Side-chain substitutions in a minibinder against an Rrf2 family regulator

The site on this bacterial Rrf2 family transcriptional regulator poses a problem of mixed chemistry. Leucine and valine side chains lie among charged and polar ones, while glycine and alanine leave stretches of helix backbone exposed. A binder has to cover the nonpolar parts without depriving the polar groups of partners. All structures and binding outcomes described here are computed, and none comes from an experiment.

Target sequence: MGLSSRVKYALLALLELASHPASAPPLTIGEITGRQAIPDRYLEQILTSLRRGGIVQSQRGSRGGYTLAREAWQVTLLEIVVLVDGDRKETESNETPTIERDIVREIWEQASGQAQAVLGRYTLQNLVQKRDARKQKNPMYYI

Starting binder sequence: SKKRKKLINSFKGAKINVKALAKLAKFVLKSGNIEALEAVEQVLEQALAMLEQFKAAVEANAGDDEELKKIEKGVKKLKKAVKKMIKKLRKAQQ

Structure prediction before any mutation:
């Protein structure tokens, strides 16, 4: 479990959704990809995982698109990683453990555990607040 | 209703989060790494605080709704599991 391209794209898409005014129409896939340059095929798969996990919701029709299904403060980054990367295959060998395999697995699990602890401390709302603070200090992000 | 749907979705998220944290807690308990134990304890404390806020929201909206009553019971179980993990991590740090 690590910080893959899928996780980065998921976080970018969720930042756009969390920053989108509640009064505006739902965001379409095209609007999200246009703002963050996310490959379409990745975004469709990511949004499907997030919808199944109850983080986003979709609307059909000409005014359709995506919105958050929960408040941003209720969504941890760890939850996002589990939903987006936890559905990928796990290729665990179950045949013949070796000392070398155990050592590599132990180190990898230790590094992953530290990353997961960090991700569990942050919510989507924390990311929104960081973005807003940086936009106040550097207005050219709006241009 | 929209509030009901949001509470149902939040419970899905709470289950995912606690399950992931339980796996992490088991791992750091085996390692014995003090910095890792402290870090995971802090995350569990935050998760417990979030579950307490969520429980209050469910209670305020449950009324006679059977599904929300089931969610309320589920949140109580999640809180108990998180408290148990915190206790184990604190003991391992002594």
């Amino acid at each position: 479990m690590g910080l893959s391209s899928r996780v980065k794209y998921a976080l970018l898409a969720l930042l756009e959704l969390a920053s989108h005014p509640a009064s505006a129409p739902p965001l379409t896939i095209g609007e999200i990809t246009g703002r963050q340059a996310i490959p379409d095929r990745y975004l469709e798969q990511i949004l499907t995982s997030l919808r199944r996990g109850g983080i986003v919701q979709s609307q059909r029709g000409s005014r359709g698109g995506y919105t958050l299904a929960r408040e941003a403060w209720q969504v941890t980054l760890l939850e996002i990683v589990v939903l987006v990367d936890g559905d990928r295959k796990e290729t665990e060998s179950n045949e013949t453990p070796t000392i070398e395999r155990d050592i590599v697995r132990e180190i990898w699990e230790q590094a992953s555990g530290q990353a997961q602890a960090v991700l569990g401390r942050y919510t989507l709302q924390n990311l929104v607040q960081k973005r807003d603070a940086r936009k106040q200090k550097n207005p050219m992000y709006y241009i | 209703s929209k509030k009901r749907k949001k509470l149902i979705n939040s419970f899905k998220g709470a289950k995912i989060n606690v399950k992931a944290l339980a796996k992490l807690a088991k791992f750091v308990l085996k390692s014995g790494n003090i910095e890792a134990l402290e870090a995971v304890e802090q995350v569990l404390e935050q998760a417990l605080a979030m579950l307490e806020q969520f429980k209050a929201a469910v209670e305020a909206n449950a009324g006679d709704d059977e599904e929300l009553k089931k969610i309320e019971k589920g949140v109580k179980k999640l809180k108990k599991a998180v408290k148990k993990m915190i206790k184990k991590l604190r003991k391992a740090q002594q």

The 94-residue binder meets the target with two helices. On the first, Lys6 forms a salt bridge with target Glu71, while Ser10 and Asn17 hydrogen-bond to target Gln74 and Thr76. Binder Ile16, Ala20 and Leu21 cover the patch around target Leu78 and Val82, and Leu24 and Phe27 lie along the target helix that spans Glu109 to Arg121. The second binder helix contributes Val43, Gln46, Met50 and Gln53. Each mutant is made from the running best, initially this design, and compared with it. Substitutions always refer to the binder.

The predicted effect of N33D/Q46F/F54L is strongly negative. In the starting binder, loop residue Asn33 grazes target Gln110, Gln46 hydrogen-bonds to the backbone of target Arg121, and Phe54 has no consistent partner. Phenylalanine cannot make that hydrogen bond, but the mutant has no reliable modelled placement, and the loss cannot be assigned to any one substitution.

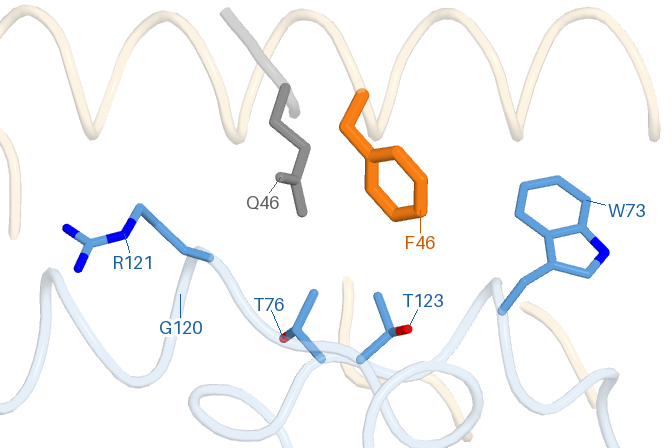
Q46F overlaid on the earlier design's pose near target Gly120, Arg121 and Thr123, with the old side chain gray, the new one orange and target residues blue. The close-ups each come from a single predicted structure, whose polar contacts are dashed; the text goes by what most predictions agree on, which may be fewer bonds.

S10A/I16V is computed to be unfavorable. Alanine lacks the hydroxyl with which binder Ser10 bonds to target Gln74, and valine is a carbon short of the Ile16 that reaches target Glu79, Val82 and Leu83. Either change could weaken the first helix's hold, although the mutant's own contacts are uncertain.

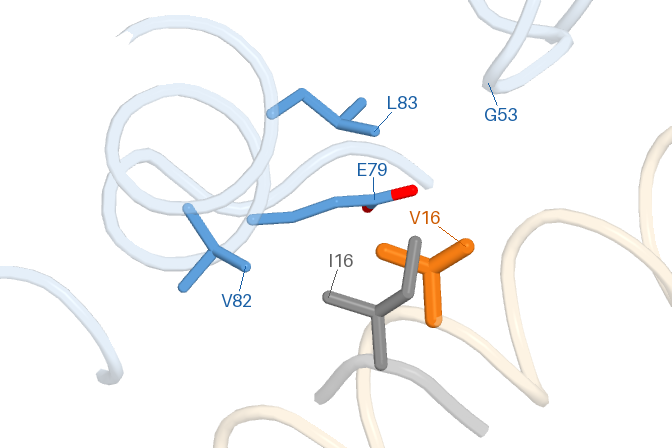
I16V beside target Gly53, Glu79, Val82 and Leu83.

I16V/N33D also has a negative predicted effect. It shortens the same hydrophobic side chain and puts a charge on the binder loop near target Gln110. No dependable binding mode emerges. The shared I16V is a reasonable suspect, but it is not tested alone.

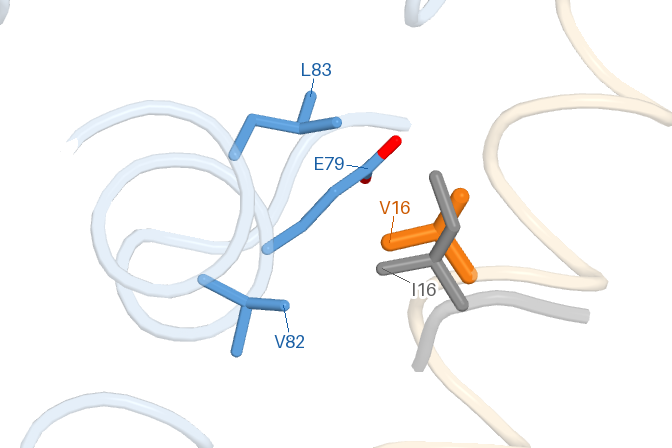
I16V with target Glu79, Val82 and Leu83.

For N17Y/A36S/V43I the predicted effect is positive, and this mutant becomes the running best. Binder Tyr17 trades the asparagine's hydrogen bond for packing against target Thr76 and Leu78, plausibly burying more nonpolar surface. Ser36 brushes target Gln114, where alanine had no regular contact. Ile43 keeps the valine's contacts with target Gly120 and Arg121 but not Ala117. Elsewhere, binder Leu21 loosens against Leu78, Leu24 leaves Gly113 and Phe27 leaves Glu109. The gain belongs to the three substitutions jointly.

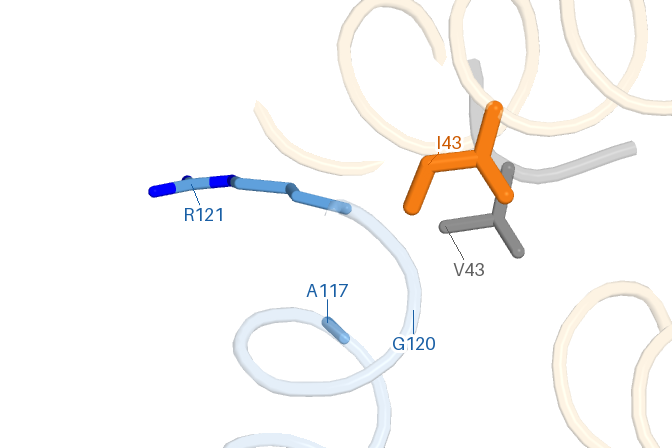
V43I facing target Ala117, Gly120 and Arg121.

Q53W is computed to be highly unfavorable. Binder Gln53, on the second helix, makes only a glancing contact with target Trp73. A second indole might in principle stack there, yet the mutant cannot be placed with confidence. The broad, rigid ring may be hard to accommodate at this edge of the site.

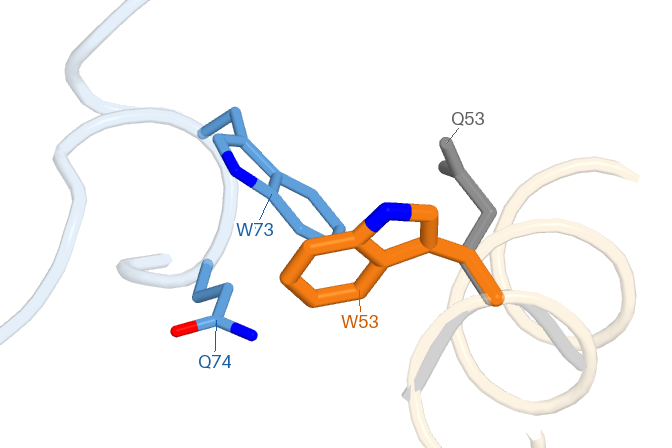
Q53W overlaid on the earlier design's pose near target Trp73 and Gln74.

The prediction for S10A/I16V/E72F is negative. The hydrogen bond from binder Ser10 to target Gln74 is again forfeited, and the side chain facing target Val82 and Leu83 again shrinks. Binder Glu72 lies on the third helix without a lasting target contact. The binding mode is unresolved, and nothing suggests that phenylalanine there compensates.

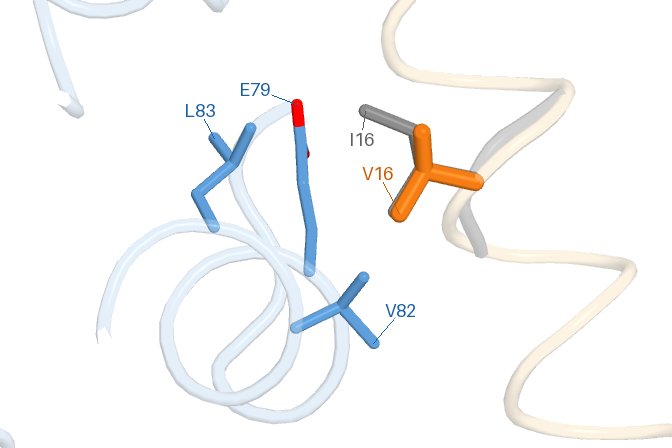
I16V overlaid on the earlier design's pose near target Glu79, Val82 and Leu83.

S10Q is computed to be essentially neutral and is not carried forward. Glutamine preserves the serine's hydrogen bond to target Gln74 and adds packing against that residue and Arg70, while binder Lys12 gains contacts with target Gly53 and the Arg52 backbone. The position evidently tolerates a longer polar side chain, but additional contacts need not improve predicted binding.

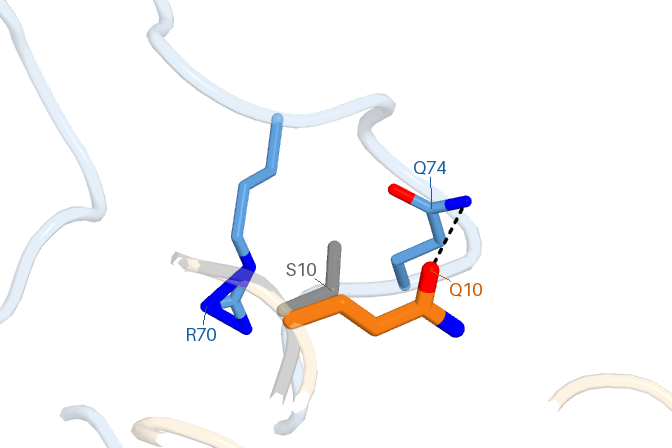
S10Q beside target Arg70 and Gln74.

Q46F/M50R has a large negative predicted effect. In the running best, binder Gln46 lightly contacts target Arg121 and Thr123, and Met50, one turn along, rests against Thr123. Arginine brings a positive charge into the neighborhood of Arg121, which could be costly, especially beside a new aromatic ring. With no trustworthy arrangement for the mutant, this remains an inference.

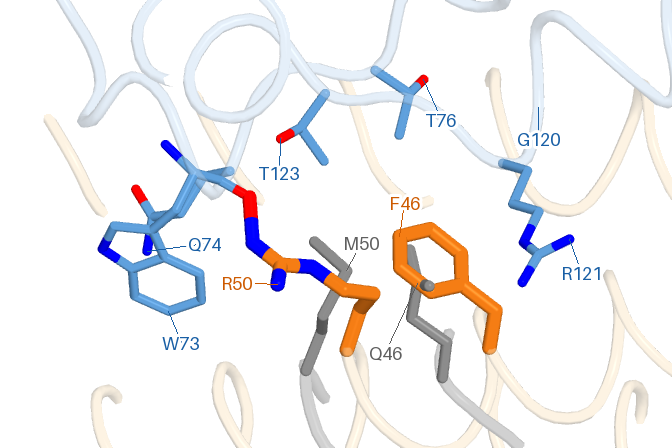
Q46F and M50R among target Gln74, Thr76, Arg121 and Thr123.

N9H/L24F/I43L is computed to be very unfavorable. Binder Asn9 lies against target Gly54 and Arg70, Leu24 against Gln116 and Ala117, and Ile43 against Gly120 and Arg121. Each faces a glycine or alanine, where the nearby backbone can do little to make room. Two new rings and a shifted branch may fit poorly, but the model offers no firm complex in which to check this.

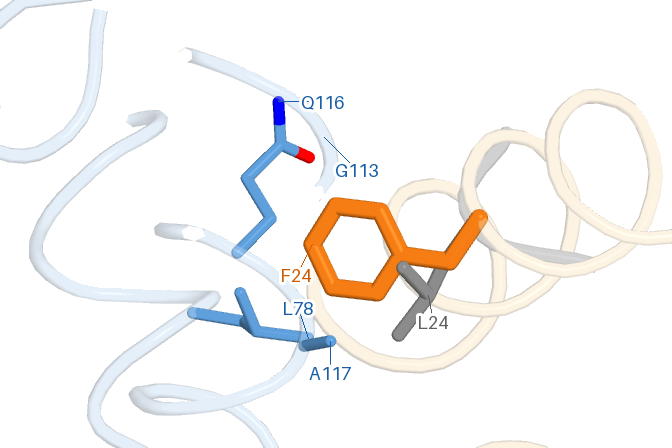
L24F overlaid on the earlier design's pose near target Leu78, Gln116 and Ala117.

With S10L/L21K/L24I, the predicted effect is sharply negative. Leucine at binder position 10 cannot hydrogen-bond to target Gln74, Lys21 brings a charge toward target Leu78, and isoleucine alters the shape presented to target Gln116 and Ala117. All are plausible liabilities, and the mutant's uncertain placement does not distinguish among them.

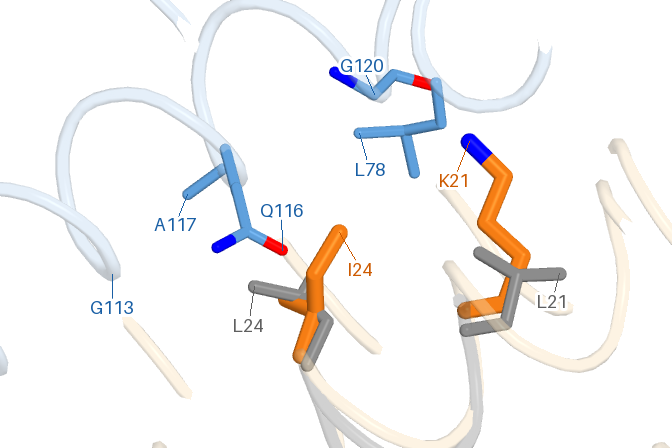
L21K and L24I overlaid on the earlier design's pose near target Leu78, Gln116 and Ala117.

L21V is computed to be unfavorable. Both leucine and valine only skim target Leu78, and the mutant even gains contacts from binder Leu24 to target Gly113 and from Met50 to Thr76. The contacts therefore do not explain the result. Leucine generally suits a helix better than valine and may also support the binder's own core.

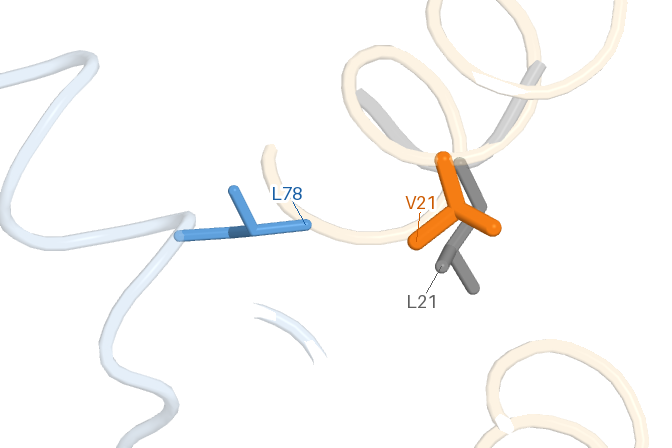
L21V next to target Leu78.

The predicted effect of N9Y/I16T is negative and large. Tyrosine is much bulkier than the binder asparagine beside target Gly54 and Arg70, and threonine introduces a hydroxyl where Ile16 covers target Val82 and Leu83. Crowding or the burial of a polar group could be responsible, as the new contacts cannot be established.

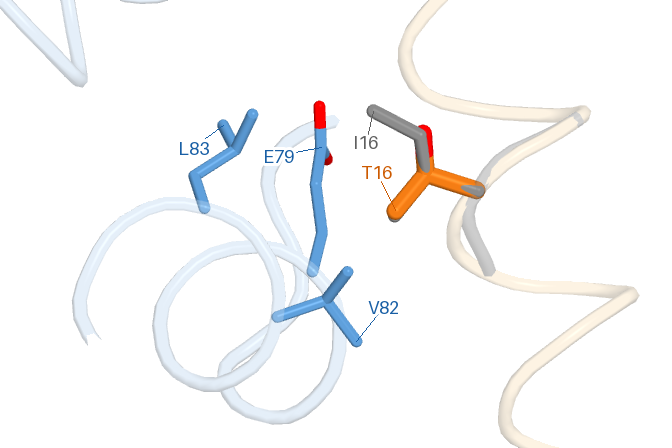
I16T overlaid on the earlier design's pose near target Glu79, Val82 and Leu83.

N9E alone is computed to be strongly unfavorable. Binder Asn9 sits against target Gly54 and Arg70, so glutamate might seem a natural partner for the arginine, but no credible complex results. Together with the histidine and tyrosine mutants, this suggests that the loops here suit a compact, neutral side chain.

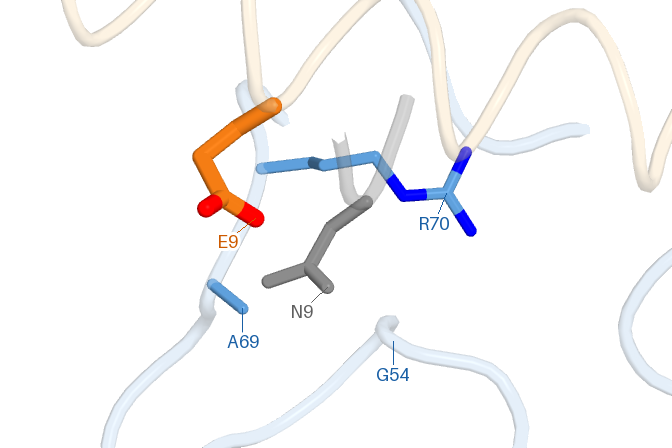
N9E beside target Gly54, Ala69 and Arg70.

K5Q/Y17Q/F27T carries a negative predicted effect. Binder Lys5 has no persistent partner, whereas Tyr17 covers target Thr76 and Leu78, and Phe27 covers Gln110 and Gly113. Replacing both rings with smaller polar groups probably sacrifices packing along the first helix, though the mutant's position is poorly defined.

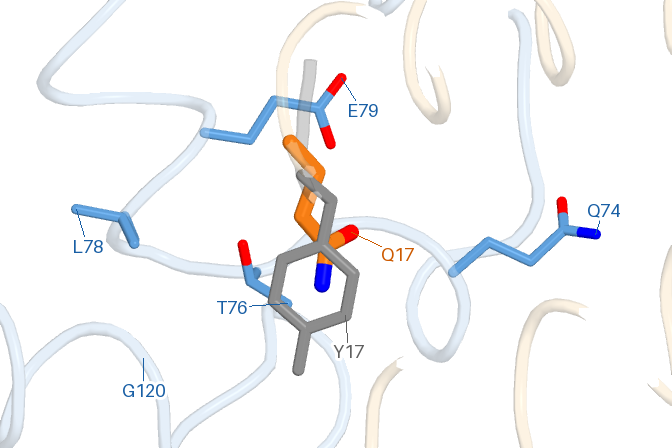
Y17Q with target Thr76, Leu78, Glu79 and Gly120.

For F54R, the computed outcome is highly unfavorable. Binder Phe54 has only marginal contact with target Gln74, too little to account for the loss, and the arginine cannot be located reliably. The ring may help hold the binder's helices together, or the new charge may be unwelcome near target Arg70.

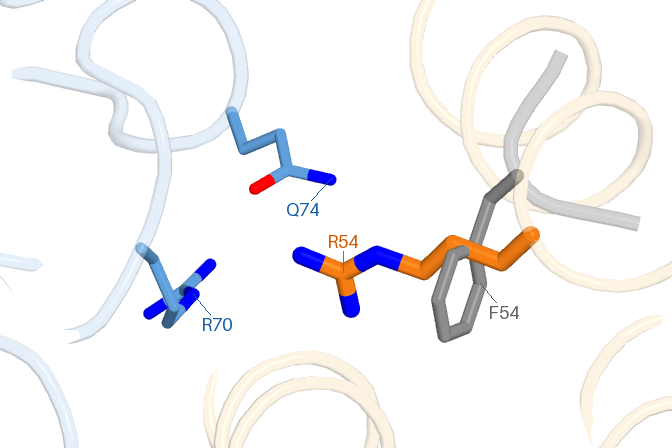
F54R near target Arg70 and Gln74.

The predicted effect of I43L is negative. Binder Ile43 lies against target Gly120 and Arg121, and its isomer yields no well-defined complex. Since the two residues are similar in size and hydrophobicity, shape is the likely issue. Leucine branches farther from the backbone and may push its bulk into the target helix.

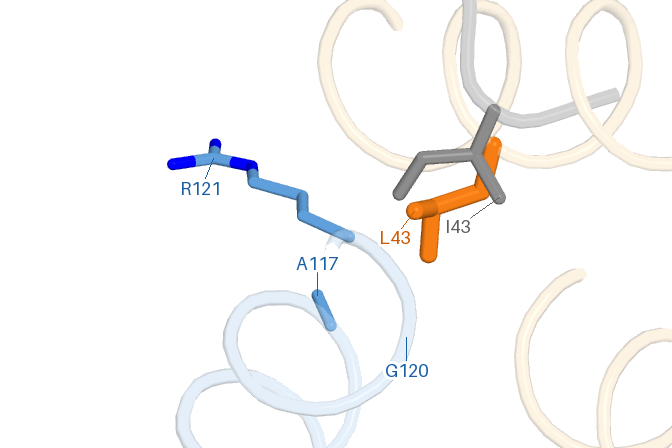
I43L facing target Ala117, Gly120 and Arg121.

S10A/L21F/L24A is computed to be unfavorable by a wide margin. It removes the binder hydroxyl that bonds to target Gln74, enlarges the side chain beside Leu78, and trims away most of the leucine covering Gln116 and Ala117. The mutant's binding mode is unclear, so these effects cannot be separated.

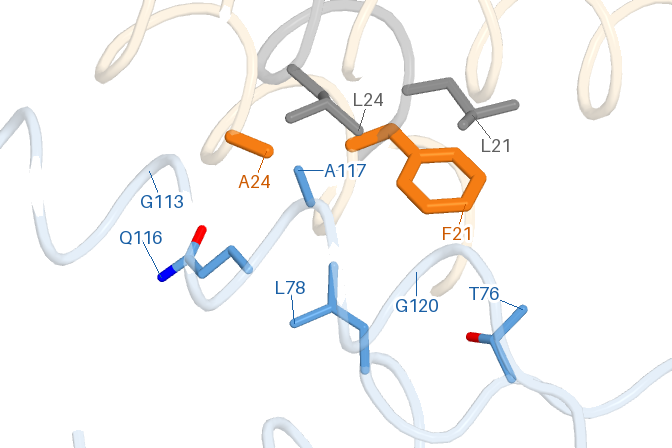
L21F and L24A near target Leu78, Gly113, Gln116 and Ala117.

I43A/Q53R is computed to be favorable and becomes the running best. Binder Ala43 contacts target Ala117 and Gly120, rather than Gly120 and Arg121, and its small size may let the helices sit closer. Arg53 lies against target Trp73, which glutamine scarcely reached, and a flexible, cationic side chain is a good chemical match for an indole face. Binder Lys6 gains packing with target Ala69 and Arg70, as does Ser10 with Gln74, while Ile16 leaves Leu83 and Phe27 leaves Gly113. Neither substitution can be credited separately.

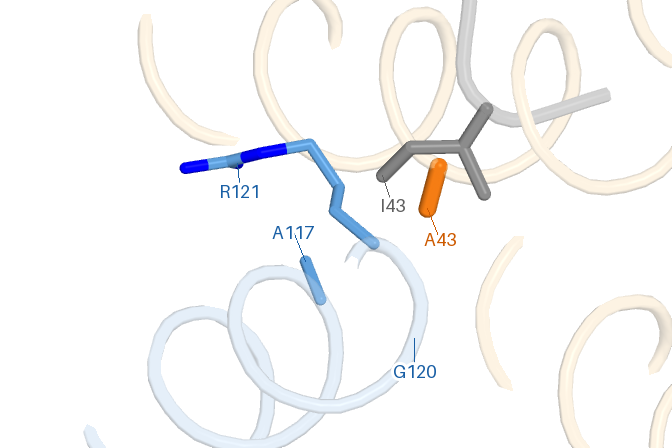
I43A facing target Ala117, Gly120 and Arg121.

Q46F on its own has a strongly positive predicted effect and is carried forward. Binder Gln46 contacted target Arg121, and the phenylalanine covers both Arg121 and Thr123, plausibly using the arginine's long side chain and the threonine's methyl group as a seat. Binder Lys6 shifts its packing from target Ala69 to Glu71, Asn9 gains a hydrogen bond to the Ala69 backbone, and Lys12 meets Gly53. The earlier mutants containing Q46F may have suffered from their other substitutions, or the ring may need the present background, which includes Ala43 one turn away.

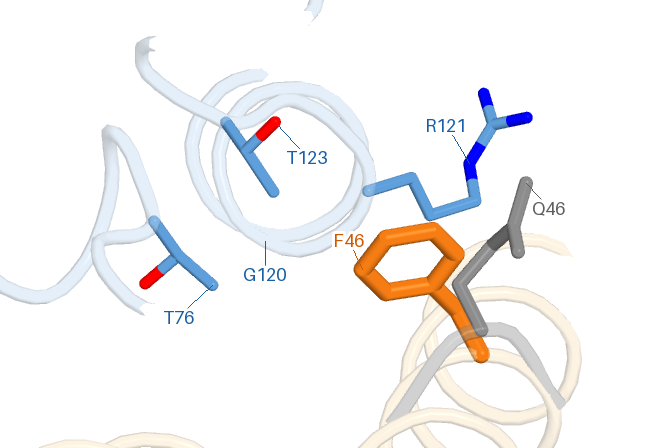
Q46F beside target Thr76, Gly120, Arg121 and Thr123.

The best design overall is thus N17Y/A36S/V43A/Q46F/Q53R relative to the start. Its predicted binding is far better, and its interface is modelled with confidence.

Final binder sequence: SKKRKKLINSFKGAKIYVKALAKLAKFVLKSGNIESLEAVEQALEFALAMLERFKAAVEANAGDDEELKKIEKGVKKLKKAVKKMIKKLRKAQQ

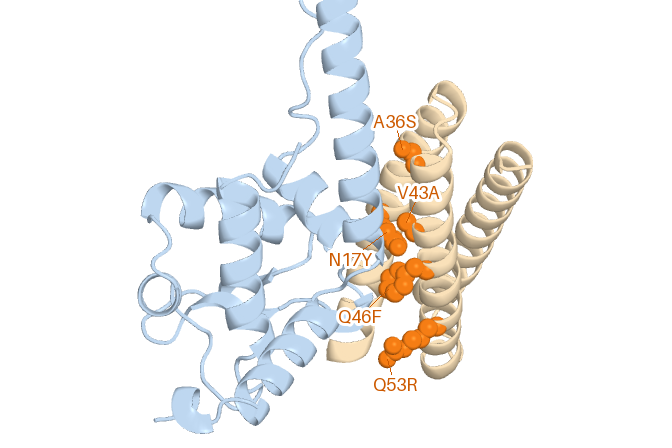
The whole final complex, with the target pale blue, the binder pale orange and the side chains that differ from the start as orange spheres.

On the binder's first helix, the predictions favor polar anchors followed by a hydrophobic stripe. Lys6 pairs with target Glu71, a compact Asn9 bonds to the Ala69 backbone, Lys12 bonds to the Arg52 backbone, and serine or glutamine at position 10 bonds to Gln74. Ile16, Tyr17, Ala20 and Leu21 cover the region around target Leu78 and Val82, with Tyr17 also bonding to the Gly120 backbone, while Leu24 and Phe27 meet Gln116 and Glu109. Farther along, Asn33 and Ser36 hydrogen-bond to target Gln110 and Gln114.

On the second helix, the favored combination is a small residue at 43 against target Ala117, phenylalanine at 46 over Arg121 and Thr123, methionine at 50 against Thr76, and arginine at 53 on Trp73. Of the retained substitutions, only Q46F is shown to help by itself. Single substitutions argue against glutamate at 9, valine at 21, leucine at 43, tryptophan at 53 and arginine at 54. Less directly, the combined mutants argue against shortening Ile16, replacing Leu24, removing the polar group at 10 or placing a charge at 50.